# Reading a minibinder interface, side chain by side chain

A tryptophan, with its broad indole ring and hydrogen-bonding NH, stands out on the helical surface of our target, a reverse transcriptase zinc-binding domain-containing protein from Paniceae. Every structure here is a model, so read each effect on binding as a prediction.

Target: MSRQWPCNPVCSLCNQEQETAAHLVLHCSFARQVWERMEEWTQQLVRLPENGIEIVDWWQKELVQLPKKTRKLKAAMMMYCAWNLLKERNRRVFEQKIKNPAEVMQEIKLEVDTRKLACGGPEFS

Starting binder: EEEEEEESEEELEKFFEEINKRFRKLKERLAKKYGGDAKIFQEIFEIFFKAFIRTVEKFNDDFGGMFIMLLDEFEDFVDGKKDAN

Modelled complex:
């Protein structure tokens, strides 16, 4: 039976709310658990997104008034987290495979280590 | 080595041109292969691309390598995920 009466499907990460870009990346309960882990791991360099903020506004707000080196590091962390949330959504939708927030966080840590971010990588061990 | 990342405007514009080209092709492939299921990740990609451009324009920072890696992963998801890979 069809389940498409909201315009967007239910979010596959939380299974509770409509899937929008801002929901999936920032505000979903699953996403918030990953952002909380990012906040802890980065020693609050990356912060839990404000409720209701849009992605572009969040991106710009979080990156103002920072030294260049810090801004590049923070932007990289924010981008990797957002990207990995989208990868997990795609994994669930297209591959029927699931990772929990801790596993997604572990993927982010591995990508950060492997990519050797331009800012020299975080010192968050 | 901290001061070597100041990109010229010409290099940034050439970079954006290449990114737009790749994104346009990616968007076509996403729509063809996944239809409506691709809508959200096209939308998120567009949002981050705009955010990236604004950040480069505002701060003259080079985030290009990071964004290229994301494009590569998206393209691999769409193009390189032919059962054999």
């Amino acid at each position: 039976m069809s389940r498409q009466w909201p315009c967007n499907p239910v979010c596959s990460l939380c299974n509770q709310e409509q899937e929008t870009a801002a929901h999936l990346v920032l505000h979903c309960s699953f996403a918030r658990q990953v952002w909380e882990r990012m906040e802890e791991w980065t020693q609050q360099l990356v912060r839990l997104p404000e409720n209701g903020i849009e992605i572009v506004d969040w991106w710009q707000k979080e990156l103002v008034q920072l030294p260049k080196k810090t801004r590049k590091l923070k932007a990289a962390m924010m981008m990797y987290c957002a990207w990995n949330l989208l990868k997990e959504r795609n994994r669930r939708v297209f591959e029927q495979k699931i990772k929990n927030p801790a596993e997604v966080m572990q993927e982010i840590k591995l990508e950060v280590d492997t990519r050797k971010l331009a800012c020299g990588g975080p010192e968050f061990s | 080595e901290e001061e070597e990342e100041e990109e010229s405007e010409e290099e940034l514009e050439k970079f954006f041109e290449e990114i737009n080209k790749r994104f346009r092709k990616l968007k076509e492939r996403l729509a063809k292969k996944y239809g409506g299921d691709a809508k959200i990740f096209q939308e998120i990609f567009e949002i981050f691309f705009k955010a990236f451009i604004r950040t480069v324009e505002k701060f003259n920072d080079d985030f290009g390598g990071m964004f290229i890696m994301l494009l590569d992963e998206f393209e691999d998801f769409v193009d390189g995920k032919k059962d054999a890979n």

All edits are to the 85-residue binder. Each variant is made from, and compared with, the current lead, initially the starting design.

## The terminal loops and the face toward target Trp83

What comes of asparagine in place of Glu5?

Result: The calculation is indifferent, and the lead stays. Neither side chain at this loop position holds a steady target contact.

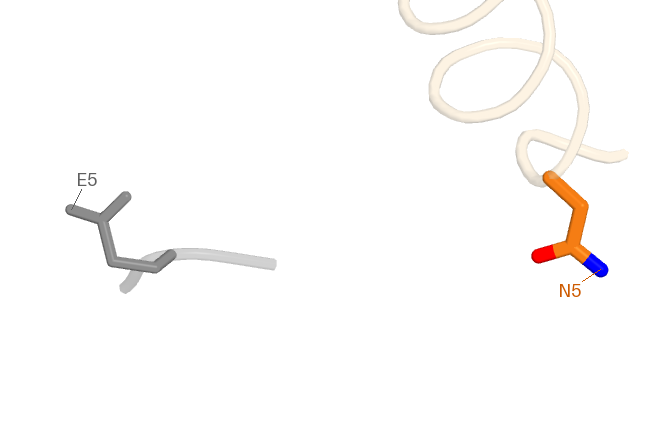
Asparagine in place of Glu5, with no target residue close enough to draw; close-ups show old side chains gray, new ones orange and target residues blue. Each close-up shows one of several predicted models, with close polar atoms joined by dashes; the discussion ignores those that don't recur across predictions.

What about aspartate in place of Glu2, valine in place of Ile44, alanine in place of Glu73 and tryptophan in place of Phe74?

Result: No predicted change, so none is kept. Val44 and Trp74 retain their predecessors' partners, and Asp2 has none. Ala73 gives up glutamate's polar contacts but also escapes the like charge of target Glu111, so effects may cancel.

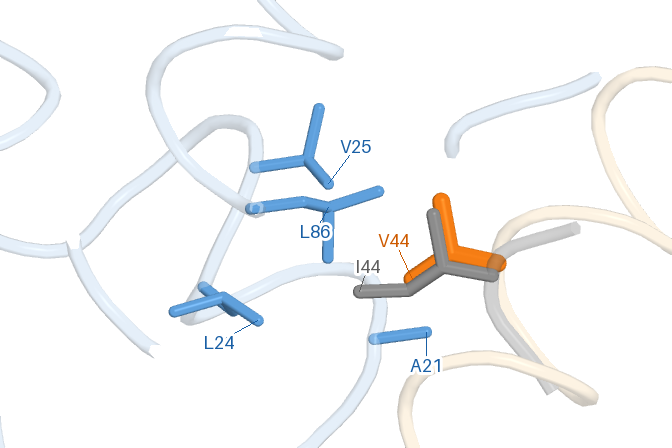
Valine in place of Ile44, beside target Ala21, Val25 and Leu86.

How does methionine in place of Glu73, on helix 3, fare?

Result: A predicted gain, and it becomes the current lead. Glutamate hydrogen-bonds to target Trp83 and pairs with target Lys87 and Arg115, but sits near Glu111. Methionine lies against the target's Tyr80, Trp83 and Arg115. Since alanine also removes the charge, the added nonpolar packing is a plausible cause.

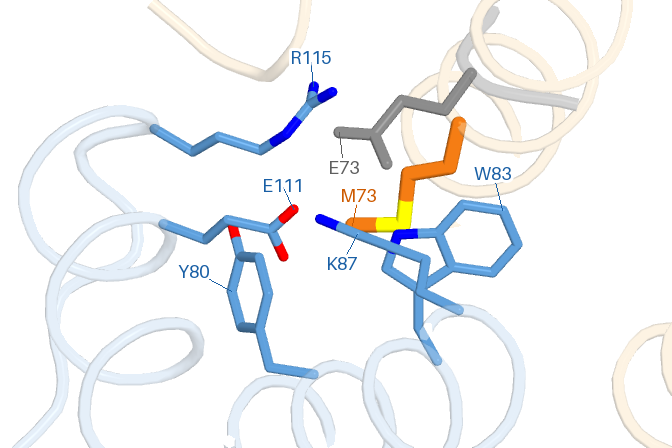
Methionine in place of Glu73, among target Tyr80, Trp83, Lys87, Glu111 and Arg115.

Does glutamate in place of Asp83 matter?

Result: It performs about the same in silico and is set aside. This loop aspartate only grazes target Lys87 and Arg115, so little is at stake.

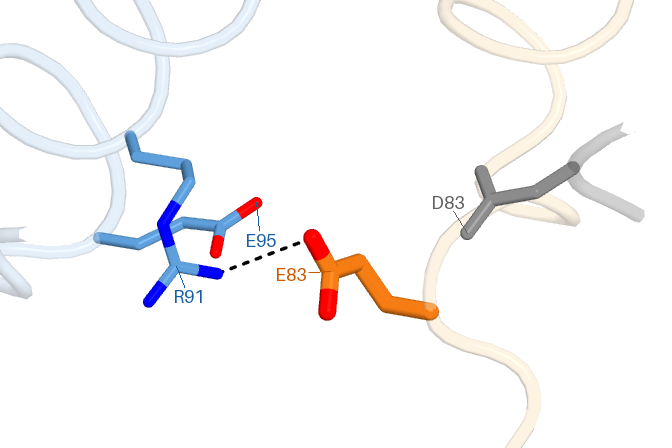
Glutamate in place of Asp83, with target Arg91 and Glu95.

What follows from tyrosine in place of Asp62, asparagine in place of both Asp72 and Asp76, and leucine in place of Phe74?

Result: The calculation strongly disfavors the set, which is dropped. Position 62 loses its backbone hydrogen bond to target Lys72, both asparagines lose touch with target Arg115, and Leu74 no longer reaches target Leu86. Any of these could contribute.

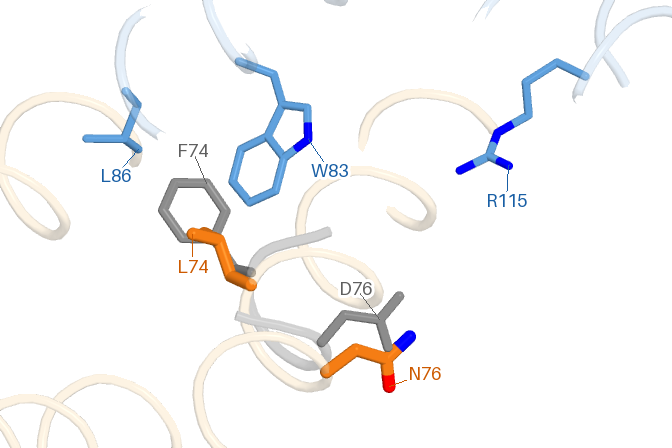
Leucine in place of Phe74 and asparagine in place of Asp76, near target Trp83, Leu86 and Arg115.

And valine in place of Ala84?

Result: Neither a predicted gain nor a loss; alanine stays. The loop residue merely brushes target Thr114 before and Lys87 after.

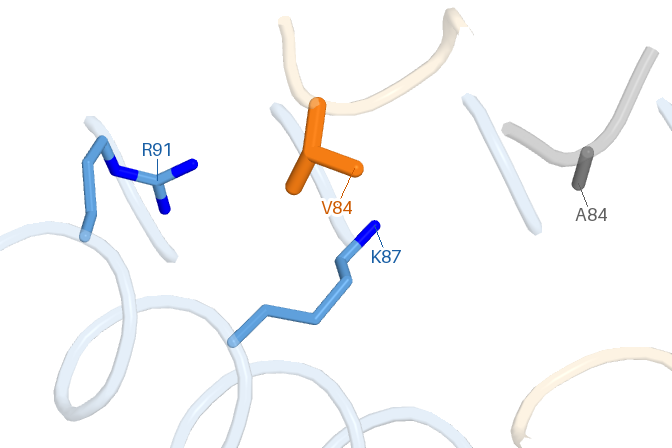
Valine in place of Ala84, near target Lys87 and Arg91.

## Helix 2, from target Trp59 to Phe94

What happens with leucine in place of Tyr34, tryptophan in place of Asp37, tyrosine in place of Phe48 and leucine in place of Asn85?

Result: A large predicted loss, and the variant is discarded. No reliable pose emerges, so new contacts cannot be read. In the lead, Tyr34 and Asp37 rest on target Phe94, while Phe48 sits among target Ile55, Trp58, Trp59 and Ala82, where a hydroxyl might be unwelcome.

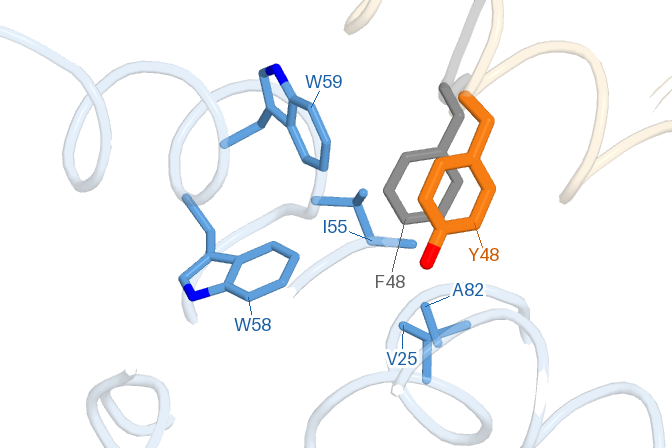
Tyrosine in place of Phe48, with target Ile55, Trp58, Trp59 and Ala82.

What does valine in place of Thr55 do?

Result: It underperforms in silico, so threonine stays. Valine has nearly the same shape but no hydroxyl, and the hydrogen bond to target Trp59 gives way to glancing contact. That bond likely matters, since a new salt bridge from binder Arg54 to target Asp57 does not compensate.

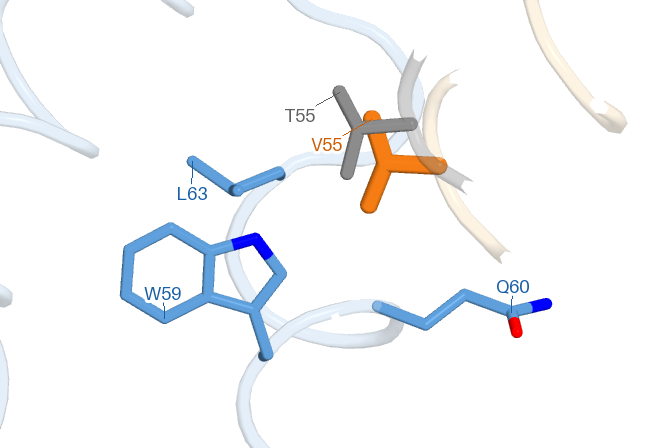
Valine in place of Thr55, beside target Trp59, Gln60 and Leu63.

How about tyrosine in place of Ala51 with glutamine in place of Arg54?

Result: The pair is heavily disfavored by the calculation and is dropped. The model finds no trustworthy placement. Ala51 lies against target Trp59, perhaps leaving no room for a ring, though losing Arg54's packing on target Val56 and Gln60 may also count.

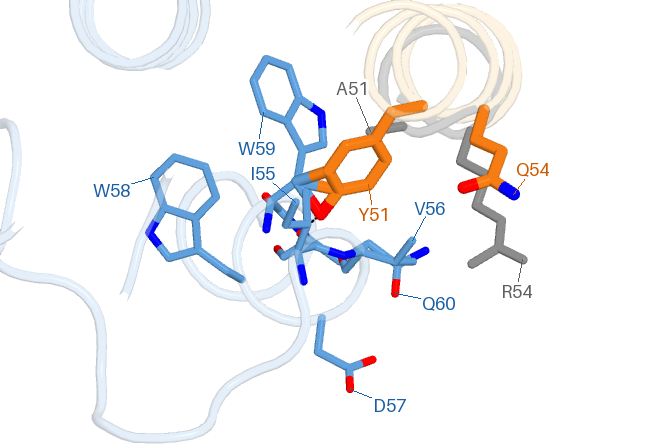
Tyrosine in place of Ala51 and glutamine in place of Arg54, near target Val56, Trp59 and Gln60.

What of a charge reversal, lysine in place of Asp37?

Result: The prediction holds level, and the lead is unchanged. The salt bridge to target Arg89 goes while packing on target Phe94 persists, suggesting that this ion pair is dispensable.

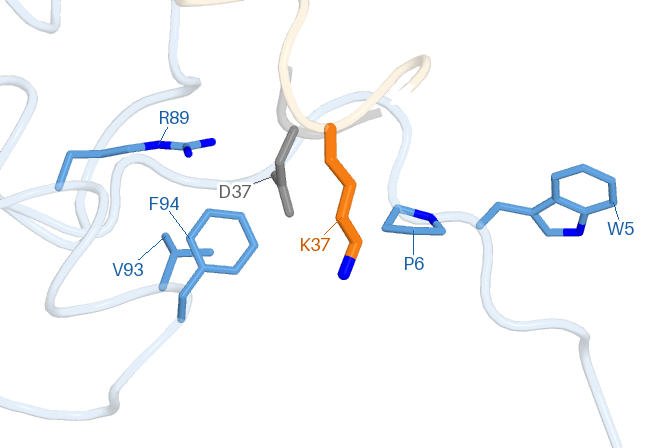
Lysine in place of Asp37, near target Arg89 and Phe94.

And glutamine in place of Asp37, with leucine in place of Phe77?

Result: This variant outperforms in silico and becomes the current lead. Gln37 hydrogen-bonds to target Arg89 and still meets Phe94. Leu77 keeps target Trp83 but releases Asn90. Binder Phe48 also picks up target Val25 and Met79, so the fit may improve broadly; neither edit earns sole credit.

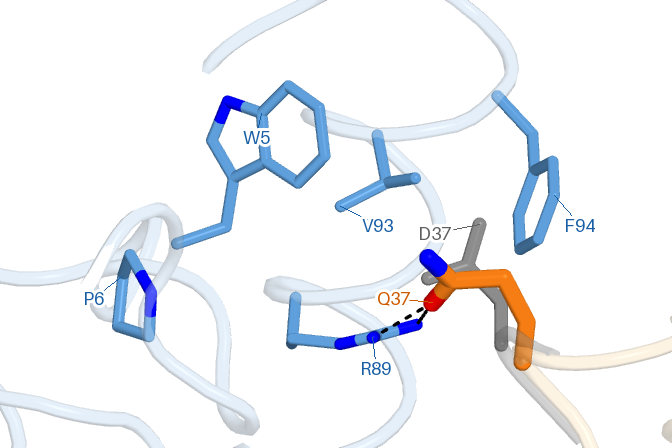
Glutamine in place of Asp37, near target Arg89 and Phe94.

## The patch around target Met79 and its rim

What do we get from tryptophan in place of Phe48, tyrosine in place of both Phe52 and Asp83, and isoleucine in place of Met73?

Result: A steep predicted loss, with nothing kept. Trp48 holds the same partners, but Tyr52 leaves target Trp59 and Met79, and Ile73 trades target Met79, Tyr80 and Trp83 for Lys87. Tyr83's new contacts with target Lys87 and Glu95 apparently cannot repay that lost packing.

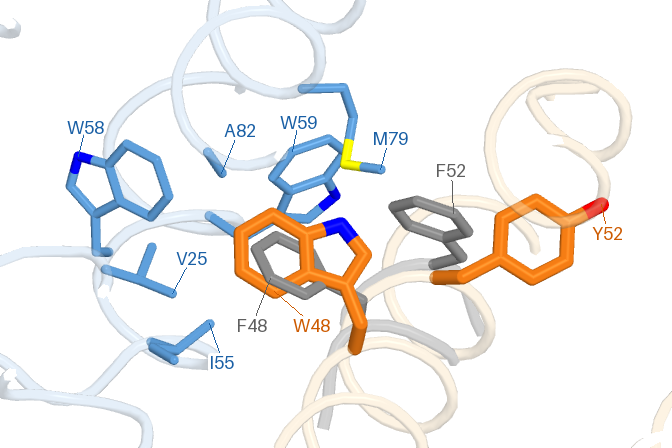
Tryptophan in place of Phe48 and tyrosine in place of Phe52, near target Trp58, Trp59 and Met79.

What about isoleucine in place of both Leu70 and Met73?

Result: The variant underperforms badly in silico and is dropped. Ile70 settles against target Met79, but Ile73 retains only target Trp83. Branching near the backbone may cost methionine's reach and suit the helix less, though neither edit is tested alone.

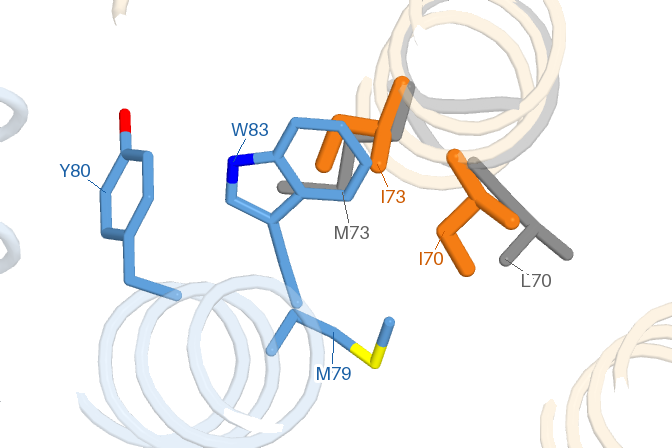
Isoleucine in place of Leu70 and Met73, beside target Met79, Tyr80 and Trp83.

Where do alanine in place of Ile47, asparagine in place of Asp62, phenylalanine in place of Met66 and glutamate in place of Asp83 take us?

Result: The calculation favors them, giving a new current lead. Phe66 keeps target Ala75, Ala76 and Met79, exchanging Trp59 for Lys72. Ala47 still meets target Ile55, Asn62 preserves the backbone bond to target Lys72, and Glu83 has no steady partner. A ring covering two small alanines is a plausible benefit, but it is not isolated.

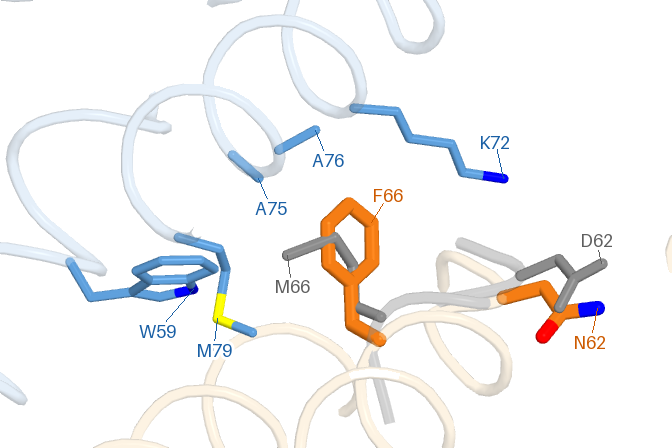
Phenylalanine in place of Met66 and asparagine in place of Asp62, near target Lys72, Ala75, Ala76 and Met79.

What results from leucine in place of Glu3, glutamate in place of Phe59, valine in place of Met69 and asparagine in place of Leu77?

Result: A large predicted loss; the lead stands. Glu59 forms a salt bridge with target Arg71 but abandons Leu63 and Val64. Val69 loses target Met79, Asn77 loses target Trp83, and Leu3 has no steady contact. The ion pair seems poor payment for so much nonpolar contact.

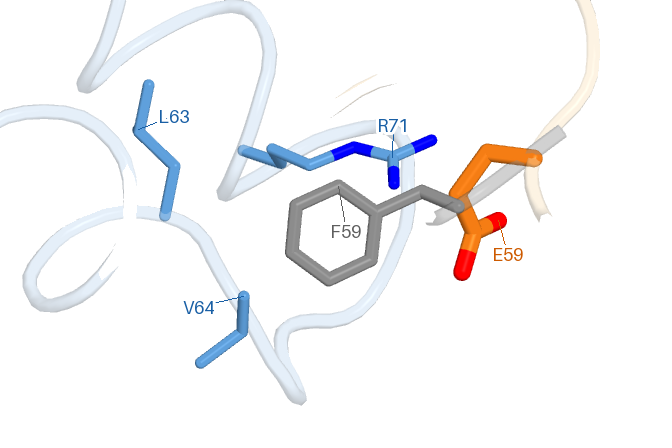
Glutamate in place of Phe59, beside target Leu63, Val64 and Arg71.

How do leucine in place of Tyr34, asparagine in place of Thr55, arginine in place of Glu57 and isoleucine in place of Phe66 fare?

Result: They are sharply disfavored by the calculation and discarded. Leu34 still meets target Phe94, and Arg57 stays clear of the target. Asn55 lacks the hydrogen bond to target Trp59, echoing valine, while Ile66 misses target Lys72. Binder Phe41 and Phe52 also lose packing, so the cause may be shared.

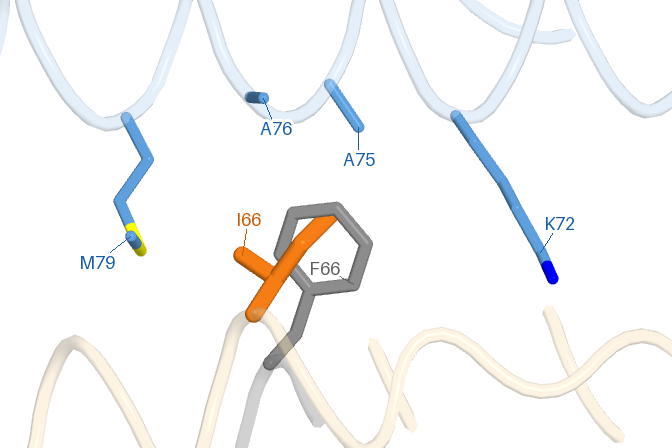
Isoleucine in place of Phe66, near target Lys72, Ala75, Ala76 and Met79.

Does glutamate in place of Lys58 make a difference?

Result: The calculation sees a tie, so lysine remains. Glutamate adds a hydrogen bond to target Gln60 but lets go of Val64, possibly an even trade.

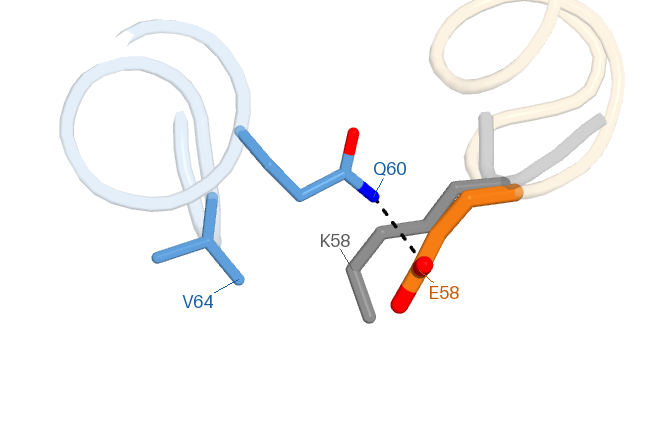
Glutamate in place of Lys58, with target Gln60 and Val64.

What about aspartate in place of Phe66 and glutamate in place of Met69?

Result: The predicted loss is large, and both are dropped. Glu69 hydrogen-bonds to target Tyr80 and pairs with Arg115, but Asp66 only skims target Lys72 and Met79. Binder Phe48 and Phe52 also leave that methionine. Charges probably suit this nonpolar patch poorly.

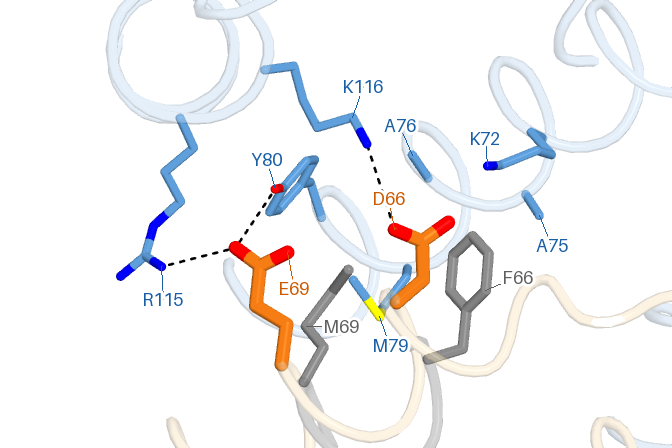
Aspartate in place of Phe66 and glutamate in place of Met69, near target Lys72, Met79, Tyr80 and Arg115.

## The whole interface

The best design carries Gln37, Ala47, Asn62, Phe66, Met73, Leu77 and Glu83. It far outperforms the start in silico, with a confidently modeled interface.

Final binder: EEEEEEESEEELEKFFEEINKRFRKLKERLAKKYGGQAKIFQEIFEAFFKAFIRTVEKFNDNFGGFFIMLLDMFEDLVDGKKEAN

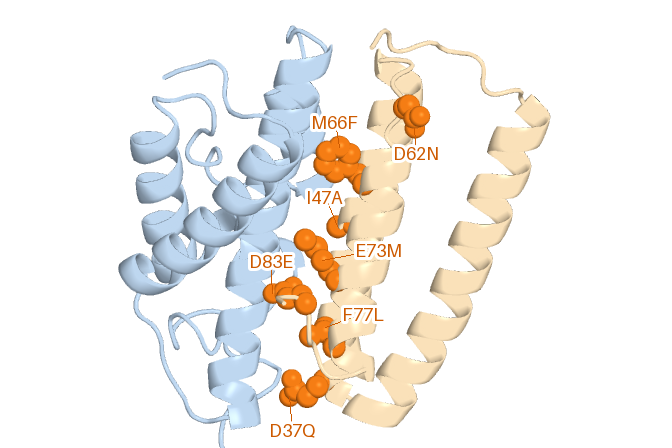
The final complex, target pale blue and binder pale orange, with side chains that differ from the start as orange spheres.

The predictions favor broad nonpolar coverage from helices 2 and 3: binder Phe48 and Phe52 around target Trp59 and Met79, Phe59 against target Leu63 and Val64, Phe66 over target Ala75 and Ala76, and flexible Met73 across target Tyr80 and Trp83. They favor binder Thr55's hydroxyl for target Trp59, and accommodate neutral Gln37 beside target Arg89.

On the binder, they caution against bulk at 51, isoleucine at 73, added hydroxyls at 48 or 52, and charges at 59, 66 or 69, though each warning comes from combined edits. Single edits in the terminal loops change little, and new salt bridges do not rescue variants that surrender nonpolar packing.